# Tuning a minibinder against the autoproteolytic subunit of DNA polymerase V

The target is the autoproteolytic subunit of bacterial translesion DNA polymerase V: MNYCELVRLVAVSGSRPRSCLPAPPPASPPAPPPEPAVAGPWRLEPQRPPLALPLAAEAVAAGFPSPADDYMEAAIDLNEVLIRHPSSTFFLRVSGDSMIGAGIHHGDLLIVDRSLEPRPGRIVVAVLEGAFTLKRLVRQQGRWLLEAAHPAYPLLELGAADDDRLWGVAIHVIHPL

The starting binder is a 76-residue miniprotein: GMSAPDRLEKYKSGNFDLAQAVKELKEVLERESSEEDREKFLVKLEKAINKLKKEGASDDEFRKKINTLVIFFFFP

In silico complex, binder last:
């Protein structure tokens, strides 16, 4: 089932929400960015061949160049390195700027594991006001709080709003240069 | 946010149609879920819609609630 099809169905008469980060517009809203064909969440393909790619056997040195004629290449499969629990791992496109203080930018690809226990300090995906939202999970004075990595966004208490819930733990971000 | 012209256009066009949204959701669920899972979800959905109607909820509040229920139905 394509979750994005259902989100479009429910949002037919309203403004279309972004998949990961509801950002309130400024007083003079900018033109919306081009929409991707599919914004997420995406599953990892369950029936996939291994994809071993070259990995340099040594770190890139600064200073003196060295001959490359004796380098042995190792192999890396990014799915095996990045994903611990394939059946519970999803990919989302980041929208907005609420997490720039954590190095997560608009347009980034986020890898989320729904089987992990959320712990203080982790970046989590929560469902807030019917939309996926990125926050840092914080433990403070016996309370669970949701914190943006941006000073313009308020600190929220988890469970203060009726249907606000954690969805998964972010484990990697892929940021194109 | 909506300006005054946008609010007037909303009234004329009918922006969120709860009955249509529920009908289309039921059709998707019939194709894409087991009868048992669909029945459990529809009970939750009806209960939530009835509560929001009693509270005089806005179209936006209906949409937000339905979105949340759908997310956790497909990603329990």
């Amino acid at each position: 089932m394509n979750y994005c099809e259902l989100v479009r169905l429910v949002a037919v008469s309203g403004s279309r929400p972004r998949s990961c980060l509801p950002a309130p517009p400024p007083a003079s809203p900018p033109a919306p960015p081009p929409e991707p064909a599919v914004a997420g969440p995406w599953r990892l393909e369950p029936q996939r061949p291994p994809l071993a790619l070259p990995l340099a056997a040594e770190a890139v040195a600064a200073g003196f160049p060295s001959p490359a004629d004796d380098y042995m290449e190792a192999a890396i499969d990014l799915n095996e390195v990045l994903i611990r629990h394939p059946s519970s791992t999803f990919f989302l496109r980041v929208s907005g700027d609420s997490m720039i203080g954590a190095g997560i930018h608009h347009g980034d690809l986020l890898i989320v594991d729904r089987s992990l226990e959320p712990r203080p300090g982790r970046i989590v995906v929560a469902v807030l006001e019917g939309a996926f939202t990125l926050k840092r999970l914080v433990r403070q004075q016996g309370r669970w709080l949701l914190e943006a990595a941006h000073p313009a966004y308020p600190l929220l208490e988890l469970g203060a709003a009726d249907d606000d819930r954690l969805w998964g733990v972010a484990i990697h971000v892929i940021h194109p240069l | 946010g909506m300006s005054a012209p946008d609010r007037l256009e909303k009234y004329k066009s009918g922006n969120f149609d709860l009955a249509q949204a529920v009908k289309e959701l039921k059709e998707v669920l019939e194709r894409e879920s087991s009868e048992e899972d669909r029945e459990k979800f529809l009970v939750k959905l009806e209960k939530a819609i009835n509560k929001l109607k009693k509270e005089g909820a806005s179209d936006d509040e209906f949409r937000k609630k339905i979105n949340t229920l759908v997310i956790f139905f497909f990603f329990p």

The site combines hydrophobic strand residues (Phe90, Val127, Phe132, Trp167) with charged ones (Arg114, Glu129, Asp163, Arg165). The binder initially meets it with helix 4 and the tail that follows, and also touches the target's N-terminal stretch.

All structures and outcomes here are computed, and none has been checked by experiment. Each mutant is compared with the template, the best design so far. Swaps always refer to the binder.

## P5T, E9Q and L29A

With P5T, E9Q and L29A, computed binding goes up. The pose shifts, and Thr5 in helix 1 grazes target Gly40 and Pro41, where proline had no steady contact. Positions 9 and 29 have none before or after.

In helix 4, Asn67 gains a hydrogen bond to the backbone of target Gly130, and Ile71 reaches target Trp167. Better seating may explain the gain, though no single swap can be credited. This mutant becomes the template.

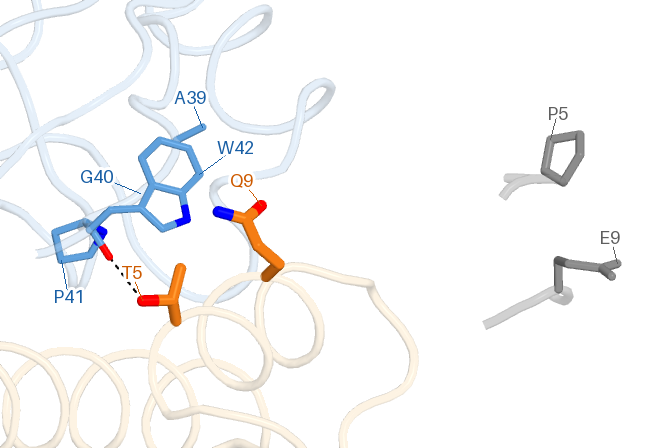
P5T and E9Q near target Ala39 to Trp42, with the old binder laid onto the new pose, old side chains gray, new ones orange and target residues blue. Dashes in these pictures mark polar contacts in a single prediction; the description keeps to bonds found in a majority of the models.

## S58A and F72R

The S58A and F72R mutant is predicted to bind far worse. Phe72 in helix 4 lies against target Val127, Arg165 and Trp167. Arginine keeps only Arg165, bringing positive charges together, and in the shifted pose binder Ile71 loses Trp167 too. Loop position 58 makes no steady contact either way, so lost aromatic packing and repulsion are the likely causes.

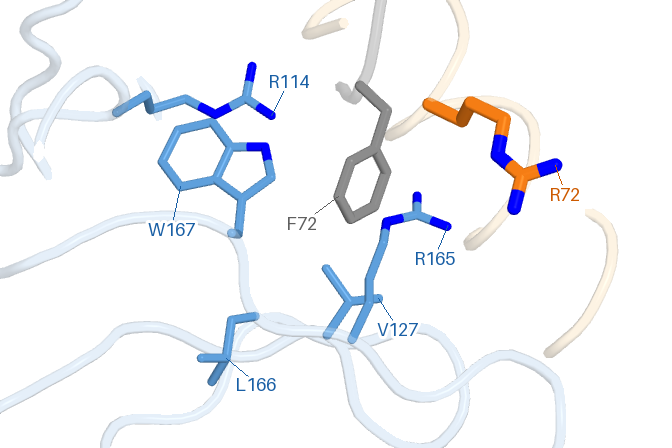
F72R beside target Val127, Arg165 and Trp167.

## D60E, N67Q and F72P

Combining D60E, N67Q and F72P sends computed binding sharply down. The mutant cannot be placed reliably, so its contacts are unknown. Asp60 has no steady partner in the template, while Asn67 bonds to target Gly130. Proline removes the ring at 72 and, lacking a backbone NH, may also distort helix 4.

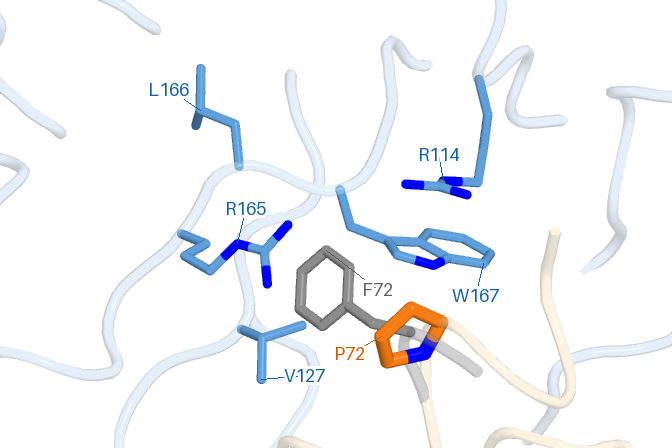
F72P overlaid on the template's pose, near target Val127, Arg165 and Trp167.

## K64I and F74M

K64I with F74M is predicted to bind worse. Lys64 in helix 4 forms a salt bridge with target Glu129, and isoleucine can touch that residue but cannot pair with its charge. Met74 only brushes target Arg43, as phenylalanine does. The pose also moves, costing the binder's Asn67 its bond to Gly130 and its Ile71 the contact with Trp167. The missing salt bridge is a plausible cause.

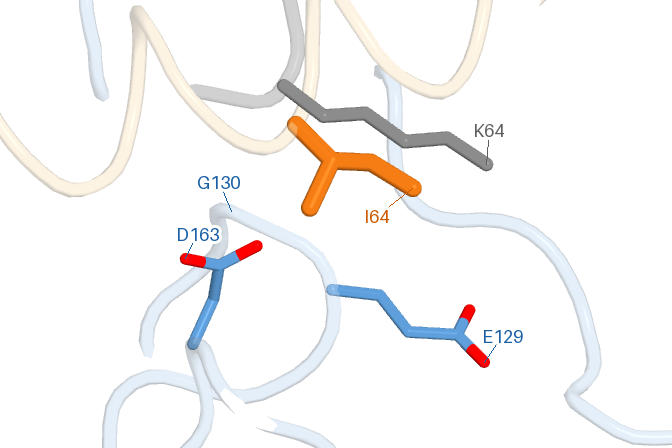
K64I near target Glu129, Gly130 and Asp163, with the old binder laid onto the new pose.

## K64H, F72I and F75G

Computed binding falls steeply with K64H, F72I and F75G, and no dependable pose emerges. Phe75, in the binder's tail, normally rests on target Pro41, Phe90 and Trp167, and glycine leaves no side chain to fill that space. Isoleucine lacks the flat face of Phe72, and mostly neutral histidine is a poor partner for target Glu129. Any of these could contribute.

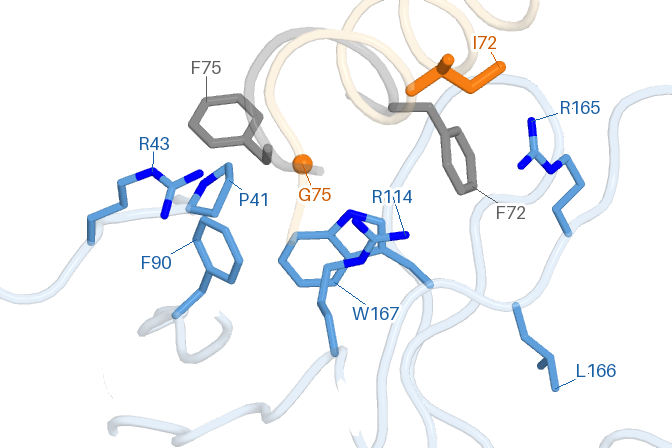
F72I and F75G overlaid on the template's pose, near target Pro41, Phe90, Arg165 and Trp167.

## T68F and P76D

T68F and P76D leave computed binding about level. As the pose shifts, position 68 in helix 4 trades target Val127 for Asp163 and Arg165. At the binder's end, Asp76 forms a salt bridge with target Arg114 in place of proline's backbone hydrogen bond. The new contacts seem only to make up for the old, and the template stays.

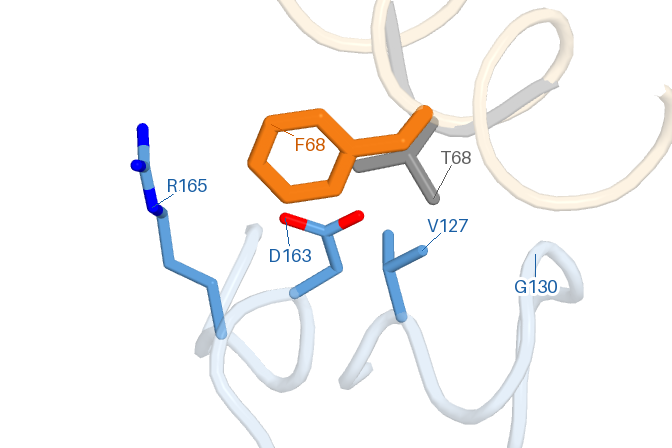
T68F among target Val127, Gly130, Asp163 and Arg165.

## L8W, D60N and N67Y

A mutant carrying L8W, D60N and N67Y is predicted to bind much worse. Positions 8 and 60 have no steady contact in either form. Tyr67 spreads over target Val127, Gly130 and Ala131 but gives up asparagine's hydrogen bond. Binder Ile71 leaves Val127, and Phe75 loses its backbone bond to target Trp167. The bulky ring may push better-placed neighbors out of position.

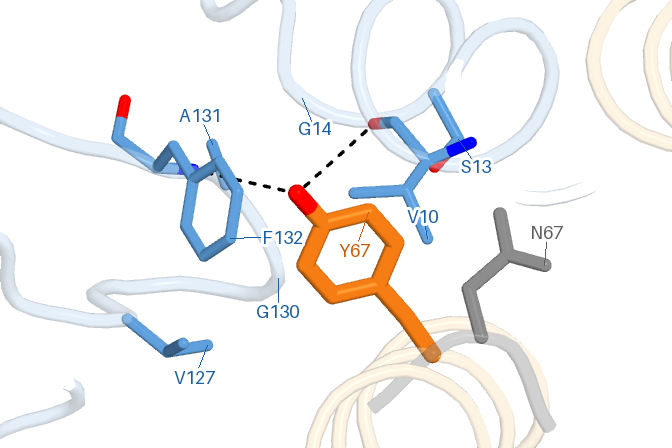
N67Y beside target Val127, Gly130, Ala131 and Phe132.

## Q9H, K65E and P76V

Under Q9H, K65E and P76V, computed binding goes down. His9 gains contact with target Val38 and a bond to the Gly40 backbone, while the backbone bond at position 76 moves from target Arg114 to Arg43. In helix 4, Asn67 loses its hydrogen bond, and Glu65 gives up lysine's salt bridge with target Asp163. An acid facing an acid may outweigh what histidine adds.

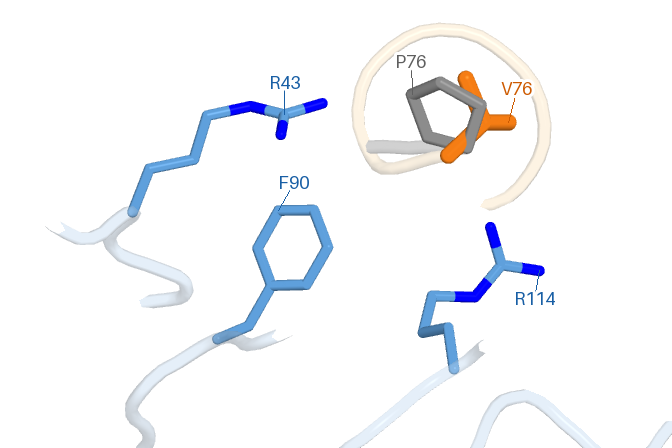
P76V near target Arg43, Phe90 and Arg114.

## R7F and K44E

R7F and K44E together are predicted to bind far better. Neither position 7 in helix 1 nor position 44 in helix 3 steadily touches the target, before or after, so their contacts do not explain the gain. The swaps may act through the binder's fold or its lower net charge.

In the shifted pose, binder Thr5 lies on target Gly40 and bonds to the Pro41 backbone. Asn67 loses its bond to Gly130, which suggests that bond is dispensable. This mutant is the new template.

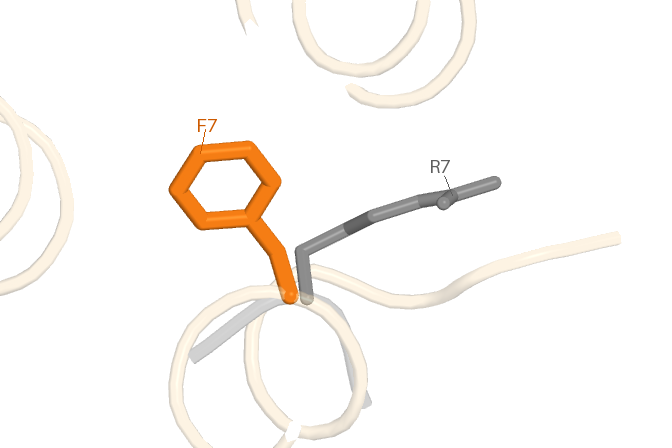
R7F, with no target residue close enough to draw.

## T5D, L8Y and K64M

Computed binding drops with T5D, L8Y and K64M. Tyr8 reaches target Ala131 and Phe132, bonding to the latter's backbone, where leucine only skims Pro41. Binder Asn67 also regains its hydrogen bond. However, Asp5 loses threonine's bond to target Pro41, and Met64 touches Glu129 without a salt bridge. These losses apparently count for more.

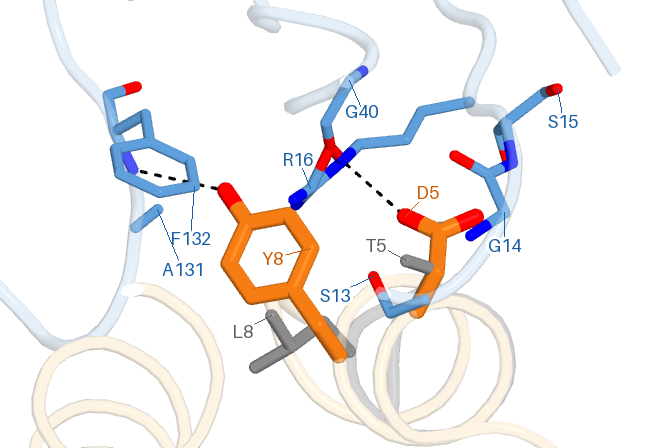
T5D and L8Y near target Gly40, Ala131 and Phe132, with the old binder laid onto the new pose.

## S13G and S34T

S13G and S34T make little difference to computed binding. Both sit in binder loops with no steady target contact before or after, and the template is kept.

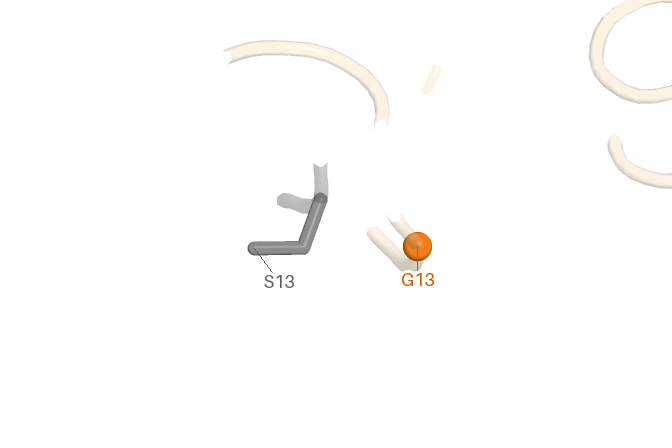
S13G, with no target residue within drawing range.

## K65E, N67Y and F75Q

The K65E, N67Y and F75Q mutant is predicted to bind far worse, and its placement is uncertain. It reverses the charge that pairs with target Asp163, adds bulk beside Gly130, and offers a polar amide to the hydrophobic patch of Pro41, Phe90 and Trp167. The individual effects cannot be separated.

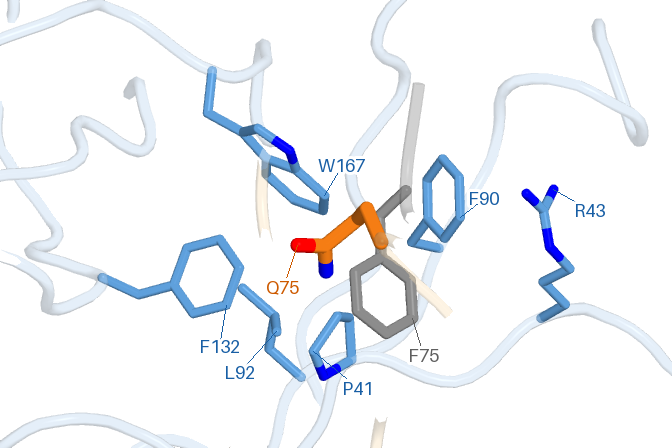
F75Q overlaid on the template's pose, near target Pro41, Phe90 and Trp167.

## K54R and F73H

With K54R and F73H, computed binding holds roughly steady. Neither position engages the target in either form. Although Phe73 adjoins Phe72 in helix 4, successive helical residues point in different directions, which may be why this ring is replaceable. The template stands.

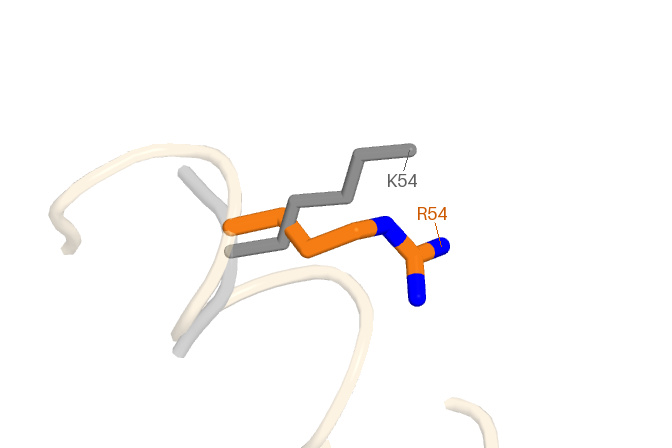
K54R, with no target residue near enough to show.

## K26R and E30A

The pair K26R and E30A is predicted to bind about as well as the template and is not carried forward. Both lie in helix 2, where old and new side chains alike lack a steady target partner.

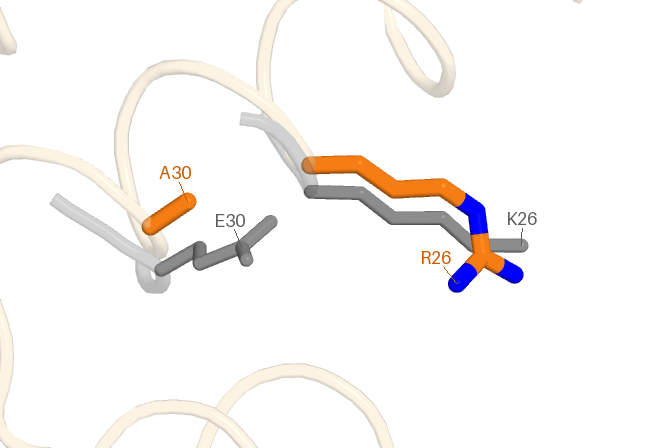
K26R and E30A, with no target residue close enough to draw.

## I71V and F75L

I71V and F75L bring computed binding far down, with no trustworthy pose. In the template, Ile71 fits against target Val127, Phe132 and Trp167, and Phe75 shares Trp167 with it. Both replacements are hydrophobic but smaller. The patch therefore seems to need size and shape as well as oiliness, though either swap might be responsible.

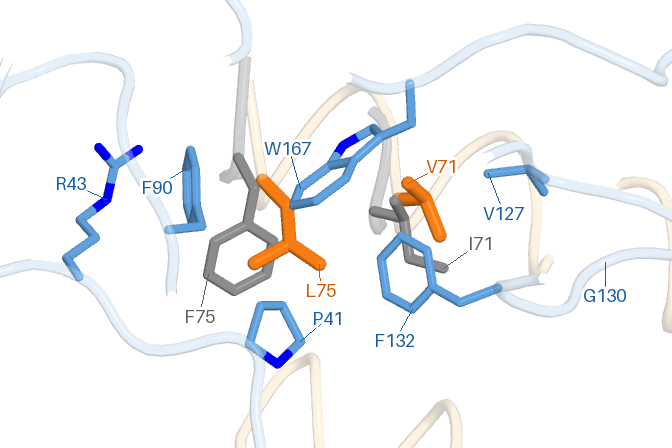
I71V and F75L overlaid on the template's pose, near target Phe90, Val127, Phe132 and Trp167.

## T5Y and K64D

With T5Y and K64D, the design is predicted to bind much worse. The pose shifts, and Tyr5 covers target Val38 to Gly40, bonding to the backbone of Ala39 instead of Pro41. Asp64 finds a salt bridge with target Arg16 but still lies against Glu129. Turning that attraction into a likely repulsion may cost more than the new contacts return.

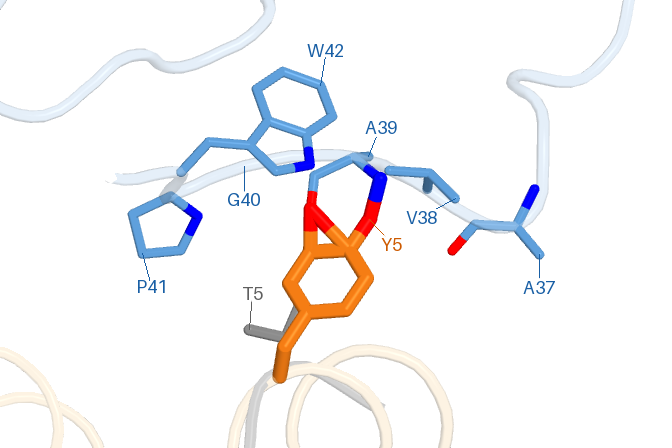
T5Y along target Ala37 to Trp42, with the old binder laid onto the new pose.

## F7Y, S13G and E39K

Computed binding is essentially unchanged by F7Y, S13G and E39K. None of these positions, in helix 1, a loop and helix 3, makes steady target contact before or after. Position 7 appears to tolerate either aromatic ring, and the template remains.

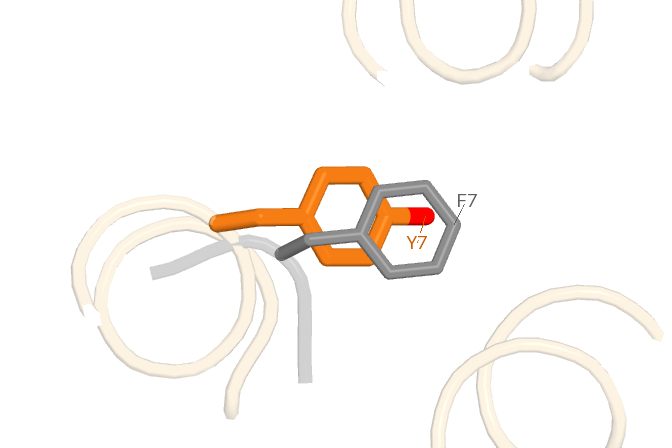
F7Y, with no target residue within drawing range.

## The resulting design

The best design carries P5T, R7F, E9Q, L29A and K44E. It is predicted to bind far better than the start, with a confidently modelled interface.

Its sequence is: GMSATDFLQKYKSGNFDLAQAVKELKEVAERESSEEDREKFLVELEKAINKLKKEGASDDEFRKKINTLVIFFFFP

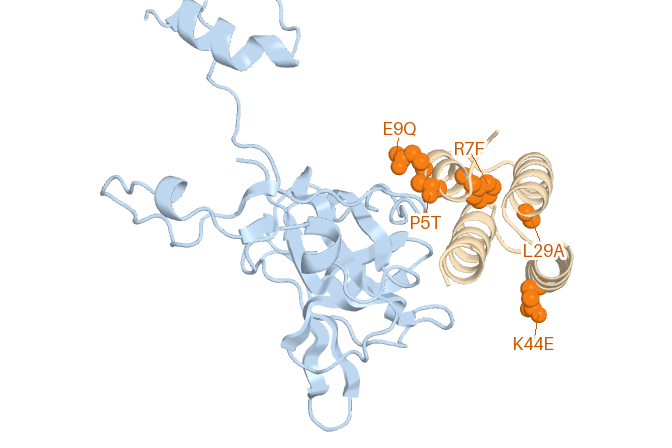
The final complex, with the target pale blue, the binder pale orange and side chains that differ from the start as orange spheres.

## What this target wants

The predictions favor a closely fitted hydrophobic core around target Trp167. Binder Ile71 supplies a branched side chain for Val127 and Phe132, Phe72 a ring for Val127 and Arg165, and Phe75 a ring for Pro41 and Phe90. The tail's backbone adds hydrogen bonds to target Arg114 and Trp167.

Around this core, they favor binder lysines at 64 and 65 opposite target Glu129 and Asp163, compact Asn67 beside Gly130, and Thr5 against the Gly40–Pro41 loop. Phe7 and Glu44 are worth keeping together, although their role is unexplained.

The changes to avoid are shrinking or charging the core, removing either lysine's positive charge, and crowding position 67. Since every mutant combines swaps, these preferences are inferences, but they suggest that extra contacts at the rim rarely repay disturbing the core or its flanking salt bridges.